User: The target is a DUF2262 domain-containing protein from Bacillota.

Target sequence: MREIEKVIREKWFKDHIATLTQHGDLQVLDWGRPDSITLYCRYVFDGSKMYISGDIGEAVFNLTWKAGVHTFDDVNIGYFKSKMSAFCDEKIDFDSDEAVKGLREWLKRLRKDQIDYDHDQMKDLFDLARGCENRQQWGWRLQDHRYYFIEELDRDYWEWIYSVGDVIPARVYAYLIGLKMASEQLREAVA

Starting nanobody, numbered sequentially along the chain: QVQLVESGGGSVQAGGSLRLSCAASGKTSKFKSVGWFRQAPGKEREGVAALLTALNKAYYADSVKGRFTVSLDNAKNTVYLQMNSLKPEDTALYYCAAVTRWSAGGLDEDEYDYWGQGTQVTVSA

Structure prediction before any mutation:
Amino acid sequence: MREIEKVIREKWFKDHIATLTQHGDLQVLDWGRPDSITLYCRYVFDGSKMYISGDIGEAVFNLTWKAGVHTFDDVNIGYFKSKMSAFCDEKIDFDSDEAVKGLREWLKRLRKDQIDYDHDQMKDLFDLARGCENRQQWGWRLQDHRYYFIEELDRDYWEWIYSVGDVIPARVYAYLIGLKMASEQLREAVA
Amino acid sequence: QVQLVESGGGSVQAGGSLRLSCAASGKTSKFKSVGWFRQAPGKEREGVAALLTALNKAYYADSVKGRFTVSLDNAKNTVYLQMNSLKPEDTALYYCAAVTRWSAGGLDEDEYDYWGQGTQVTVSA
Repeated sequence: MREIEKVIREKWFKDHIATLTQHGDLQVLDWGRPDSITLYCRYVFDGSKMYISGDIGEAVFNLTWKAGVHTFDDVNIGYFKSKMSAFCDEKIDFDSDEAVKGLREWLKRLRKDQIDYDHDQMKDLFDLARGCENRQQWGWRLQDHRYYFIEELDRDYWEWIYSVGDVIPARVYAYLIGLKMASEQLREAVA
Repeated sequence: QVQLVESGGGSVQAGGSLRLSCAASGKTSKFKSVGWFRQAPGKEREGVAALLTALNKAYYADSVKGRFTVSLDNAKNTVYLQMNSLKPEDTALYYCAAVTRWSAGGLDEDEYDYWGQGTQVTVSA
């Protein structure tokens, strides 16, 4: 289990309670703590569409099957993200730790292939990755002449470097984990 | 490796405002959560305000809601606490806290790994 998934289950949603309500053809899942809106999430299942609102932002999902509280139990995060058709914020986020990890793996390959590189220039690249806040900043700042040395080391760098820090946003993990936890909770209540 | 240094404390009359700053150095990863805690003489340290950066979500102790605002400037590696409508009971040593690992953040001291030395805020009646 990924560290983010574990934190969401064990800490963010530790005390969350599922409340399922039918409103005509719509099924509504309220996922939250009693007496608090902190990390509250509302899911509305409307045929093959699902709407999300609350304290973790807003989203619309377009599915190819009828959505319900139990229909996400076996859904993986990549597929789930791919069905998010409208959303606040970003669909792909940037993680500086992931970017640094990817650059470190590239550095290992350069060393294995005995490709020499300027250590000050390489340090500047790692410092950039550590300091960037988002994908747009990363992509824009990589175009600075300070980083032209990358092409001399890897002529196909453009195929991988702009996405090296790509991660699924924490809120998208939270949406899916919330559905799975609520489903588990509601099944246990019937058993 | 990560060092936090608070500034902006001082003395102010009740009803006044102060802005605390917390400069971070030696950071190798983005903060997952940042927070402010305070300890009044003879009392336990308590959480005041926190920011869970992954969701841009702020948390406040009931005693400061509507008066205090926490924020983070990633470009400057600086955490802020804007304190308005200050009261004598806000008098305390204020600590900046942060964490780079995934955590719940919030007002729980155990969710934070890095701590400043504190800056004194004194509010006179």

All structures and effects of edits here are inferred from computer predictions, not measured.

What happens with methionine in place of the binder's Glu111?

Reply: Computed binding goes down sharply. Glu111, in CDR3, forms a salt bridge with the target's Lys11, and the variant has no reliably predicted pose. Methionine is uncharged, so losing that pairing is the likely cause. The starting design remains the reference, the best design so far and the one each edit is made on.

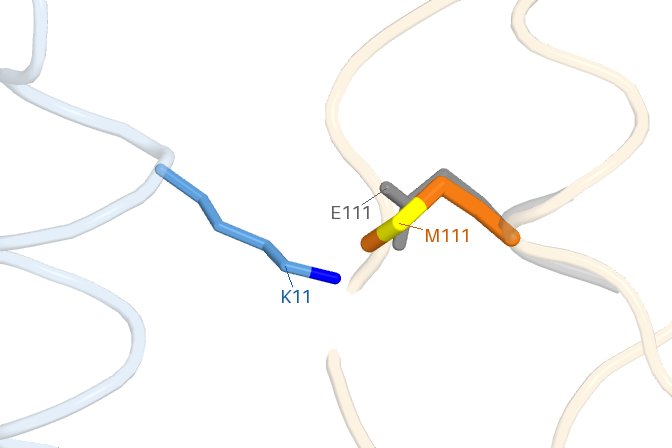
Methionine (orange) in place of Glu111 (gray), with the target's Lys11 (blue), overlaid on the reference pose. In every panel, a dashed line is a polar contact in that particular model; the text counts only contacts that most of the models share.

User: What about methionine in place of Leu55, in CDR2?

Reply: This variant's computed binding goes down, so leucine stays. Leu55 rests against the target's Trp12 and Arg171, whereas with methionine the binder's placement is uncertain. Both are hydrophobic, which suggests that leucine's branched, less flexible shape matters here.

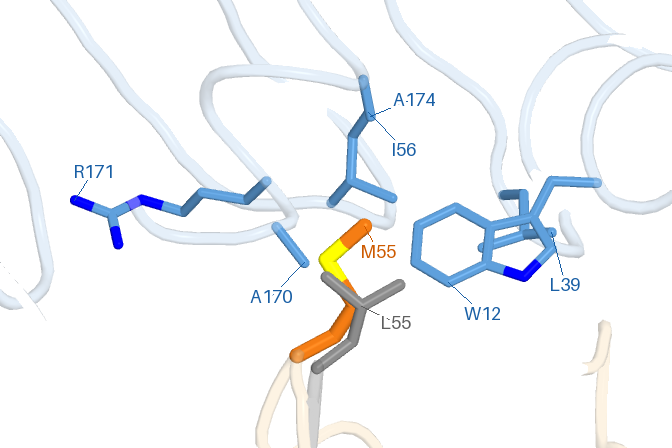
Methionine in place of Leu55, with target residues including Trp12, Ala170 and Arg171.

User: And glutamate in place of Lys30, in CDR1?

Reply: Computed binding goes a long way down. Lys30 lies against the target's Ser96, and no dependable pose emerges after the charge reversal. Glutamate may be repelled by the target's nearby Asp97 and Glu133.

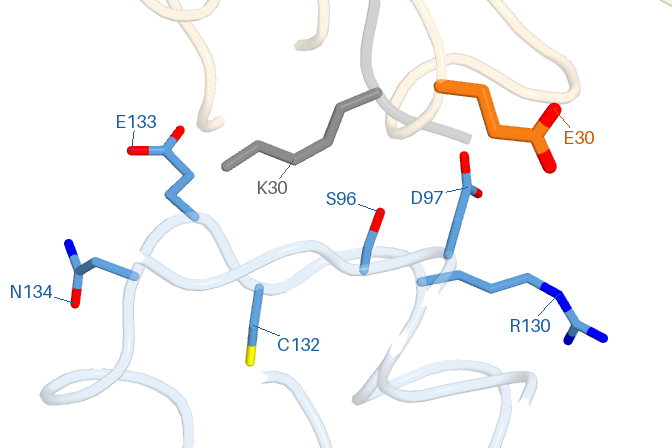
Glutamate in place of Lys30, overlaid on the reference pose, with target residues including Ser96, Asp97 and Glu133.

User: How does methionine in place of Ser103, in CDR3, fare?

Reply: It takes computed binding down. Ser103 only grazes the target's Val7 and Trp12, and the variant cannot be placed with confidence. There may be too little room for a longer side chain.

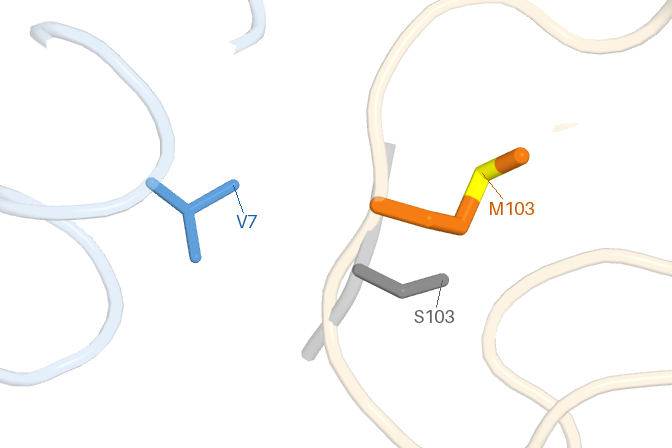
Methionine in place of Ser103, with the target's Val7.

User: Next door, what does glutamate in place of Trp102 do?

Reply: Computed binding goes down, leaving the starting design as the reference. Trp102 spreads over Glu3, Ile4 and Val7 on the target's first helix, while the variant's pose is uncertain. A negative charge probably suits neither those hydrophobic side chains nor the acidic Glu3.

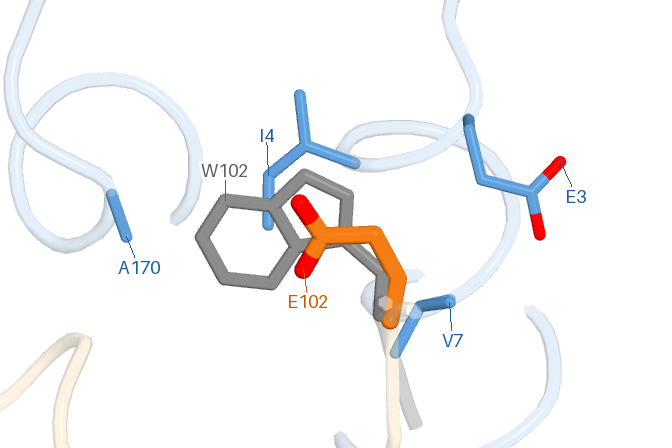
Glutamate in place of Trp102, with the target's Glu3, Ile4, Val7 and Ala170.

User: What about phenylalanine in place of Leu107, also in CDR3?

Reply: Computed binding goes up, and this variant becomes the reference. Neither side chain keeps a steady contact with the target. Elsewhere, the binder's Leu55 gains contact with the target's Ile56, and its Lys30 leaves the target's Ser96. These shifts do not clearly explain the gain, which may come indirectly from the shape of CDR3.

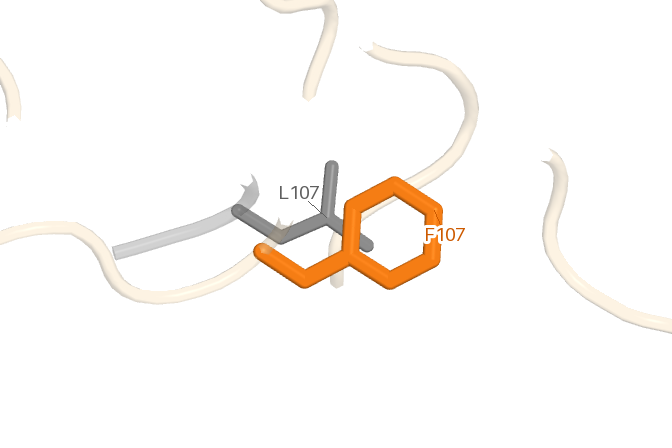
Phenylalanine in place of Leu107, with no target residue near enough to draw.

User: And glycine in place of Ala104, in the same loop?

Reply: That sends computed binding up, so Gly104 joins Phe107 in the reference. Alanine sits against the target's Lys11, while glycine only brushes Val7, Lys11 and Trp12. The binder's Trp102 now reaches the target's Trp12, although Leu55 loses the target's Ile56. Removing the methyl group may let the loop settle more favorably against the helix.

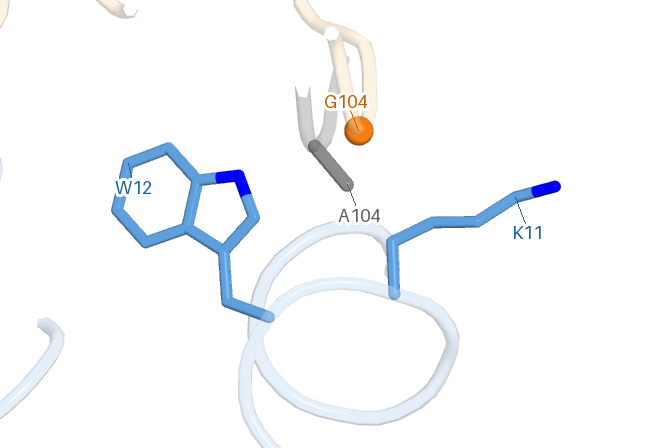
Glycine in place of Ala104, with the target's Lys11 and Trp12.

User: What happens with tryptophan in place of Ser103?

Reply: Computed binding goes down steeply. In the current reference, Ser103 makes a backbone hydrogen bond with the target's Trp12; with tryptophan, no trustworthy pose is found. Together with the methionine result, this suggests that bulk here keeps CDR3 from seating.

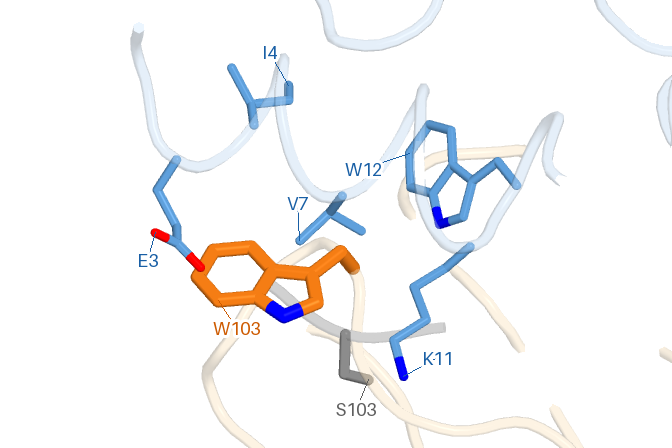
Tryptophan in place of Ser103, overlaid on the reference pose, with target residues including Val7, Lys11 and Trp12.

User: How about tyrosine in place of Gly104?

Reply: With tyrosine, computed binding goes down, and glycine is kept. The ring presses against the target's Trp12 and Leu39, where glycine makes only glancing contacts. However, the binder's Trp102 loses Trp12, and its Arg101 comes close to the target's Lys11, another positive charge. Those costs seem to outweigh the added packing.

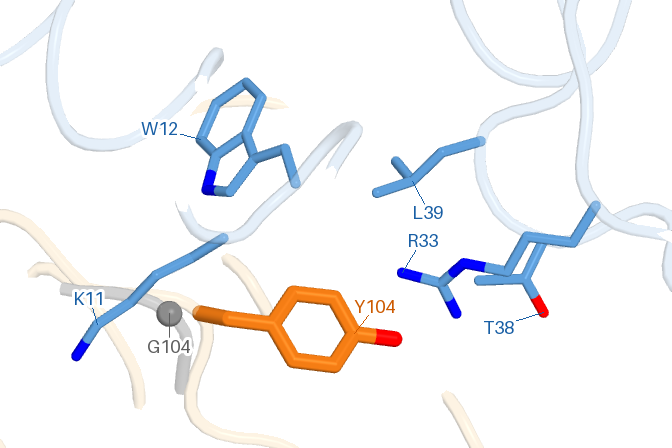
Tyrosine in place of Gly104, with target residues including Lys11, Trp12 and Leu39.

User: In CDR2, what does leucine in place of Tyr59 do?

Reply: Computed binding holds about level, so the reference keeps tyrosine. Tyr59 leans on the target's Thr38, which leucine scarcely reaches. The binder's Gly104 gains a backbone hydrogen bond with the target's Trp12, while Trp102 loses contact with the target's Val7 and Trp12. The gains and losses may roughly cancel.

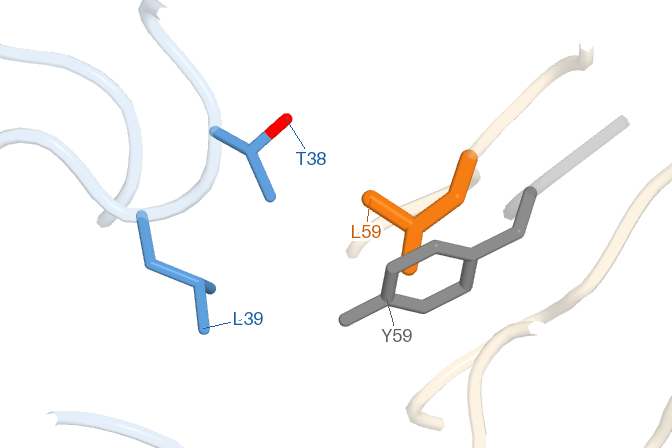
Leucine in place of Tyr59, with the target's Thr38 and Leu39.

User: And alanine in place of Leu52, also in CDR2?

Reply: The edit drives computed binding far down. Leu52 sits against the target's Trp12, and the alanine variant has no reliable pose. A lone methyl group is probably too short to cover that large hydrophobic ring.

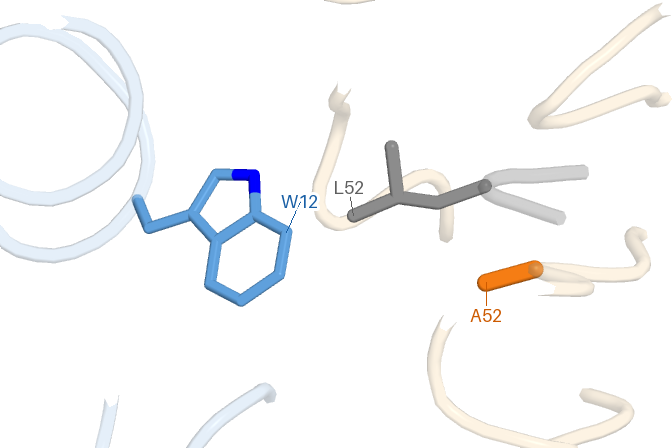
Alanine in place of Leu52, with the target's Trp12.

User: What about isoleucine in place of Glu111?

Reply: Computed binding goes down heavily. Glutamate both touches the target's Lys11 and pairs with its charge, whereas isoleucine makes no lasting target contact. The binder's Lys32 gains a salt bridge with the target's Asp97, but its framework Ala75 loses a backbone hydrogen bond with the target's Glu133, and Trp102 loses the target's Trp12. Both hydrophobic replacements at 111 are costly, pointing to a need for the charge.

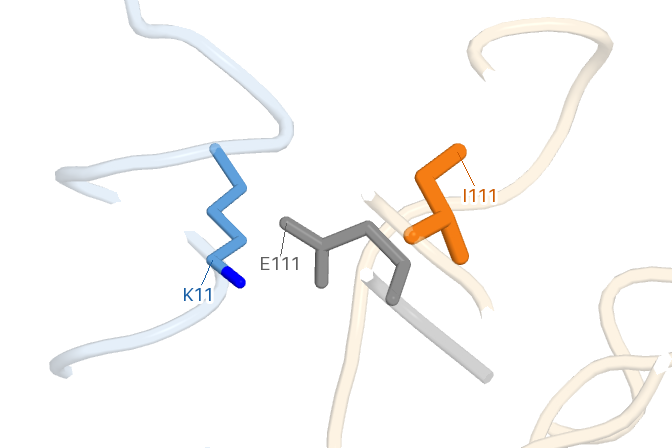
Isoleucine in place of Glu111, with the target's Lys11.

User: How does tyrosine in place of Trp102 compare?

Reply: There is little change in computed binding, and tryptophan stays. Tyrosine keeps the contacts with the target's Glu3, Ile4 and Val7 but lacks those with Trp12 and Ala170. Given the drop with glutamate, an aromatic face over the start of the helix appears to be what counts.

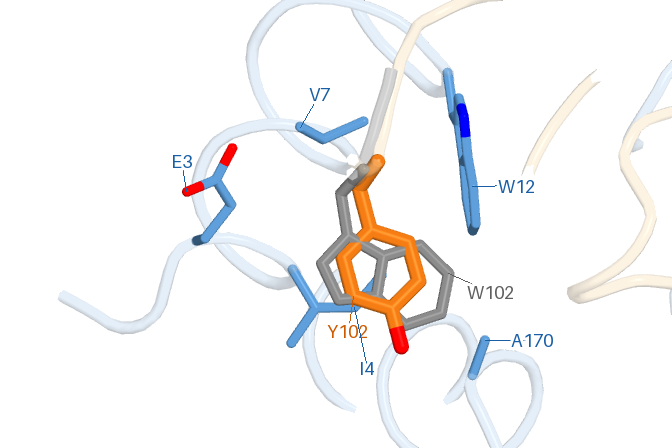
Tyrosine in place of Trp102, with the target's Glu3, Ile4, Val7, Trp12 and Ala170.

User: And glycine in place of Tyr59?

Reply: Here computed binding goes down by a wide margin. The side chain that meets the target's Thr38 is gone, and the binder's position becomes uncertain. Since leucine is tolerated, this site may need some bulk, or glycine's flexibility may loosen the strand.

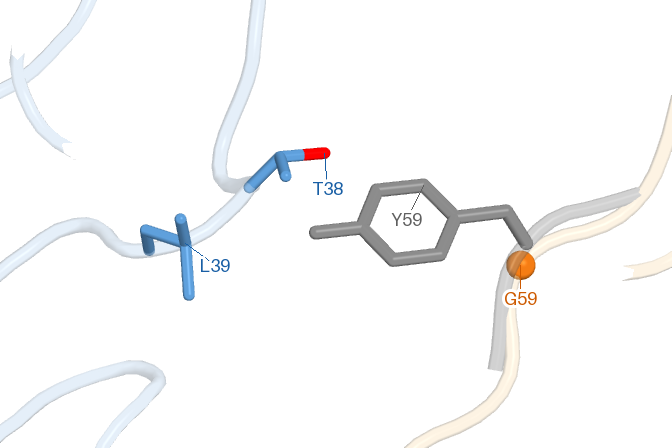
Glycine in place of Tyr59, overlaid on the reference pose, with the target's Thr38 and Leu39.

User: What does glycine in place of Ser103 do?

Reply: It brings computed binding down sharply. The backbone hydrogen bond with the target's Trp12 gives way to a faint touch on Val7. The binder's Trp102 also loses Trp12, and its Ser29 loses a hydrogen bond to the target's Asp97. As both larger and smaller residues do worse, serine may hold the loop in shape while being small enough to fit.

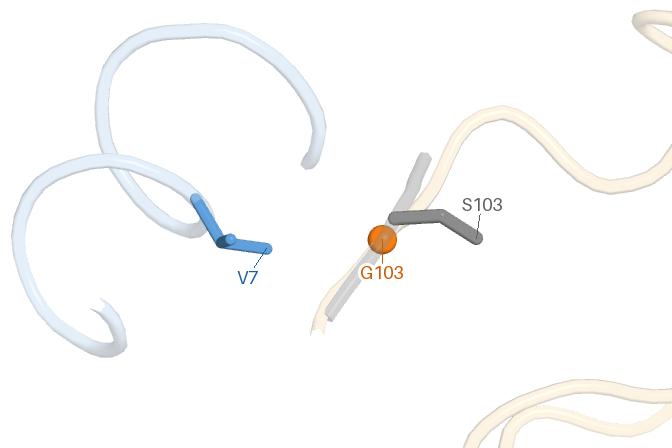
Glycine in place of Ser103, with the target's Val7.

User: How about asparagine in place of Gly104?

Reply: Computed binding goes far down. Asparagine rests on the target's Lys11, replacing glycine's light touches on Val7, Lys11 and Trp12, which does not explain so large a loss. Alanine, tyrosine and asparagine all trail glycine, so the loop may favor a backbone shape that glycine adopts most easily.

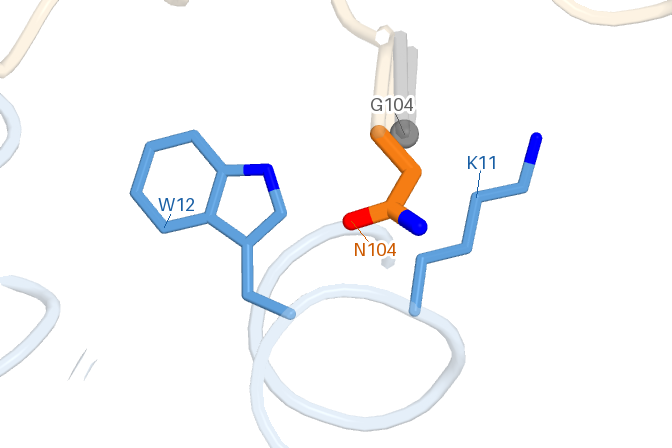
Asparagine in place of Gly104, with the target's Lys11 and Trp12.

User: And tyrosine in place of Leu52?

Reply: Computed binding goes up, making this variant the reference. Like leucine, tyrosine lies against the target's Trp12. The binder's Tyr59 now contacts the target's Asp55 and hydrogen bonds to both it and the backbone of Leu39, while a salt bridge between the binder's Lys27 and the target's Asp127 is lost. The progression from alanine through leucine to tyrosine suggests that fuller coverage of Trp12 helps, perhaps also by positioning Tyr59.

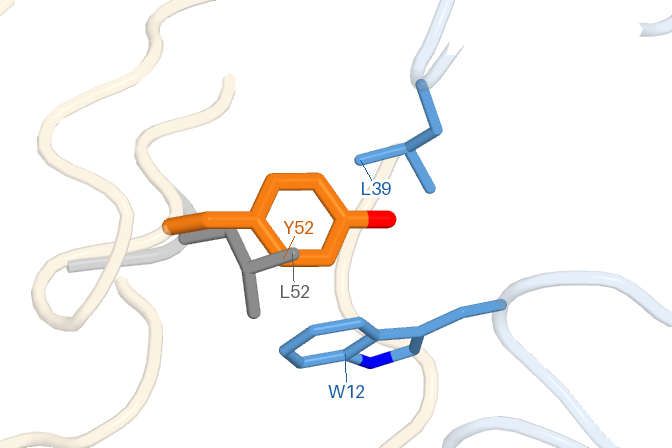
Tyrosine in place of Leu52, with the target's Trp12 and Leu39.

User: Which design is best overall?

Reply: It is the one with tyrosine in place of Leu52, glycine in place of Ala104 and phenylalanine in place of Leu107. Its computed binding is far above the starting design's, and its interface is predicted with confidence.

Final sequence: QVQLVESGGGSVQAGGSLRLSCAASGKTSKFKSVGWFRQAPGKEREGVAALYTALNKAYYADSVKGRFTVSLDNAKNTVYLQMNSLKPEDTALYYCAAVTRWSGGGFDEDEYDYWGQGTQVTVSA

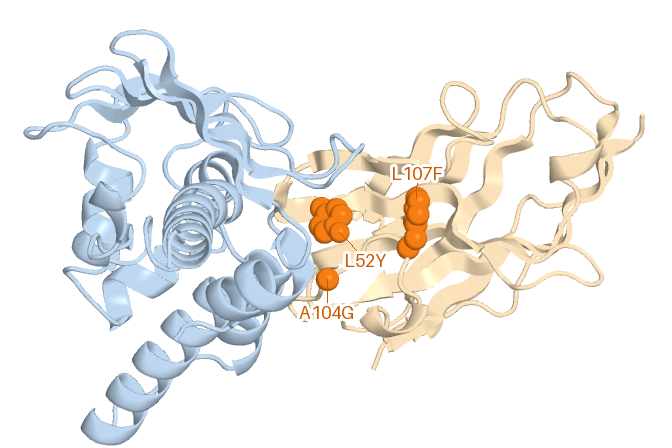
The whole final complex, with the target pale blue, the binder pale orange and the side chains that differ from the start as orange spheres.

User: What does this target want from a binder?

Reply: The predictions favor hydrophobic cover around the target's Trp12, supplied by an aromatic ring at binder position 52, leucine at 55 and tryptophan at 102. Position 102 also covers the target's Glu3, Ile4 and Val7, where tyrosine serves about as well. In the rest of CDR3, they favor serine at 103, glycine at 104, phenylalanine at 107 despite its lack of steady contact, and glutamate at 111 to pair with the target's Lys11.

Around this core, the modelled contacts are largely polar. The binder's Lys57 and Tyr59 engage the target's Asp55, while its Ser29, Lys32 and Ala75 meet the target's Asp97, Asp95 and Glu133, respectively. Of these binder positions, only 59 is tested by edits, and it accepts leucine.

The predictions argue against a negative charge at binder positions 30 or 102, a hydrophobic replacement at 111, methionine at 55, and cutting 52 or 59 down to a tiny residue. They also discourage replacing Ser103 or Gly104, where the fit of the loop appears to matter more than added contact.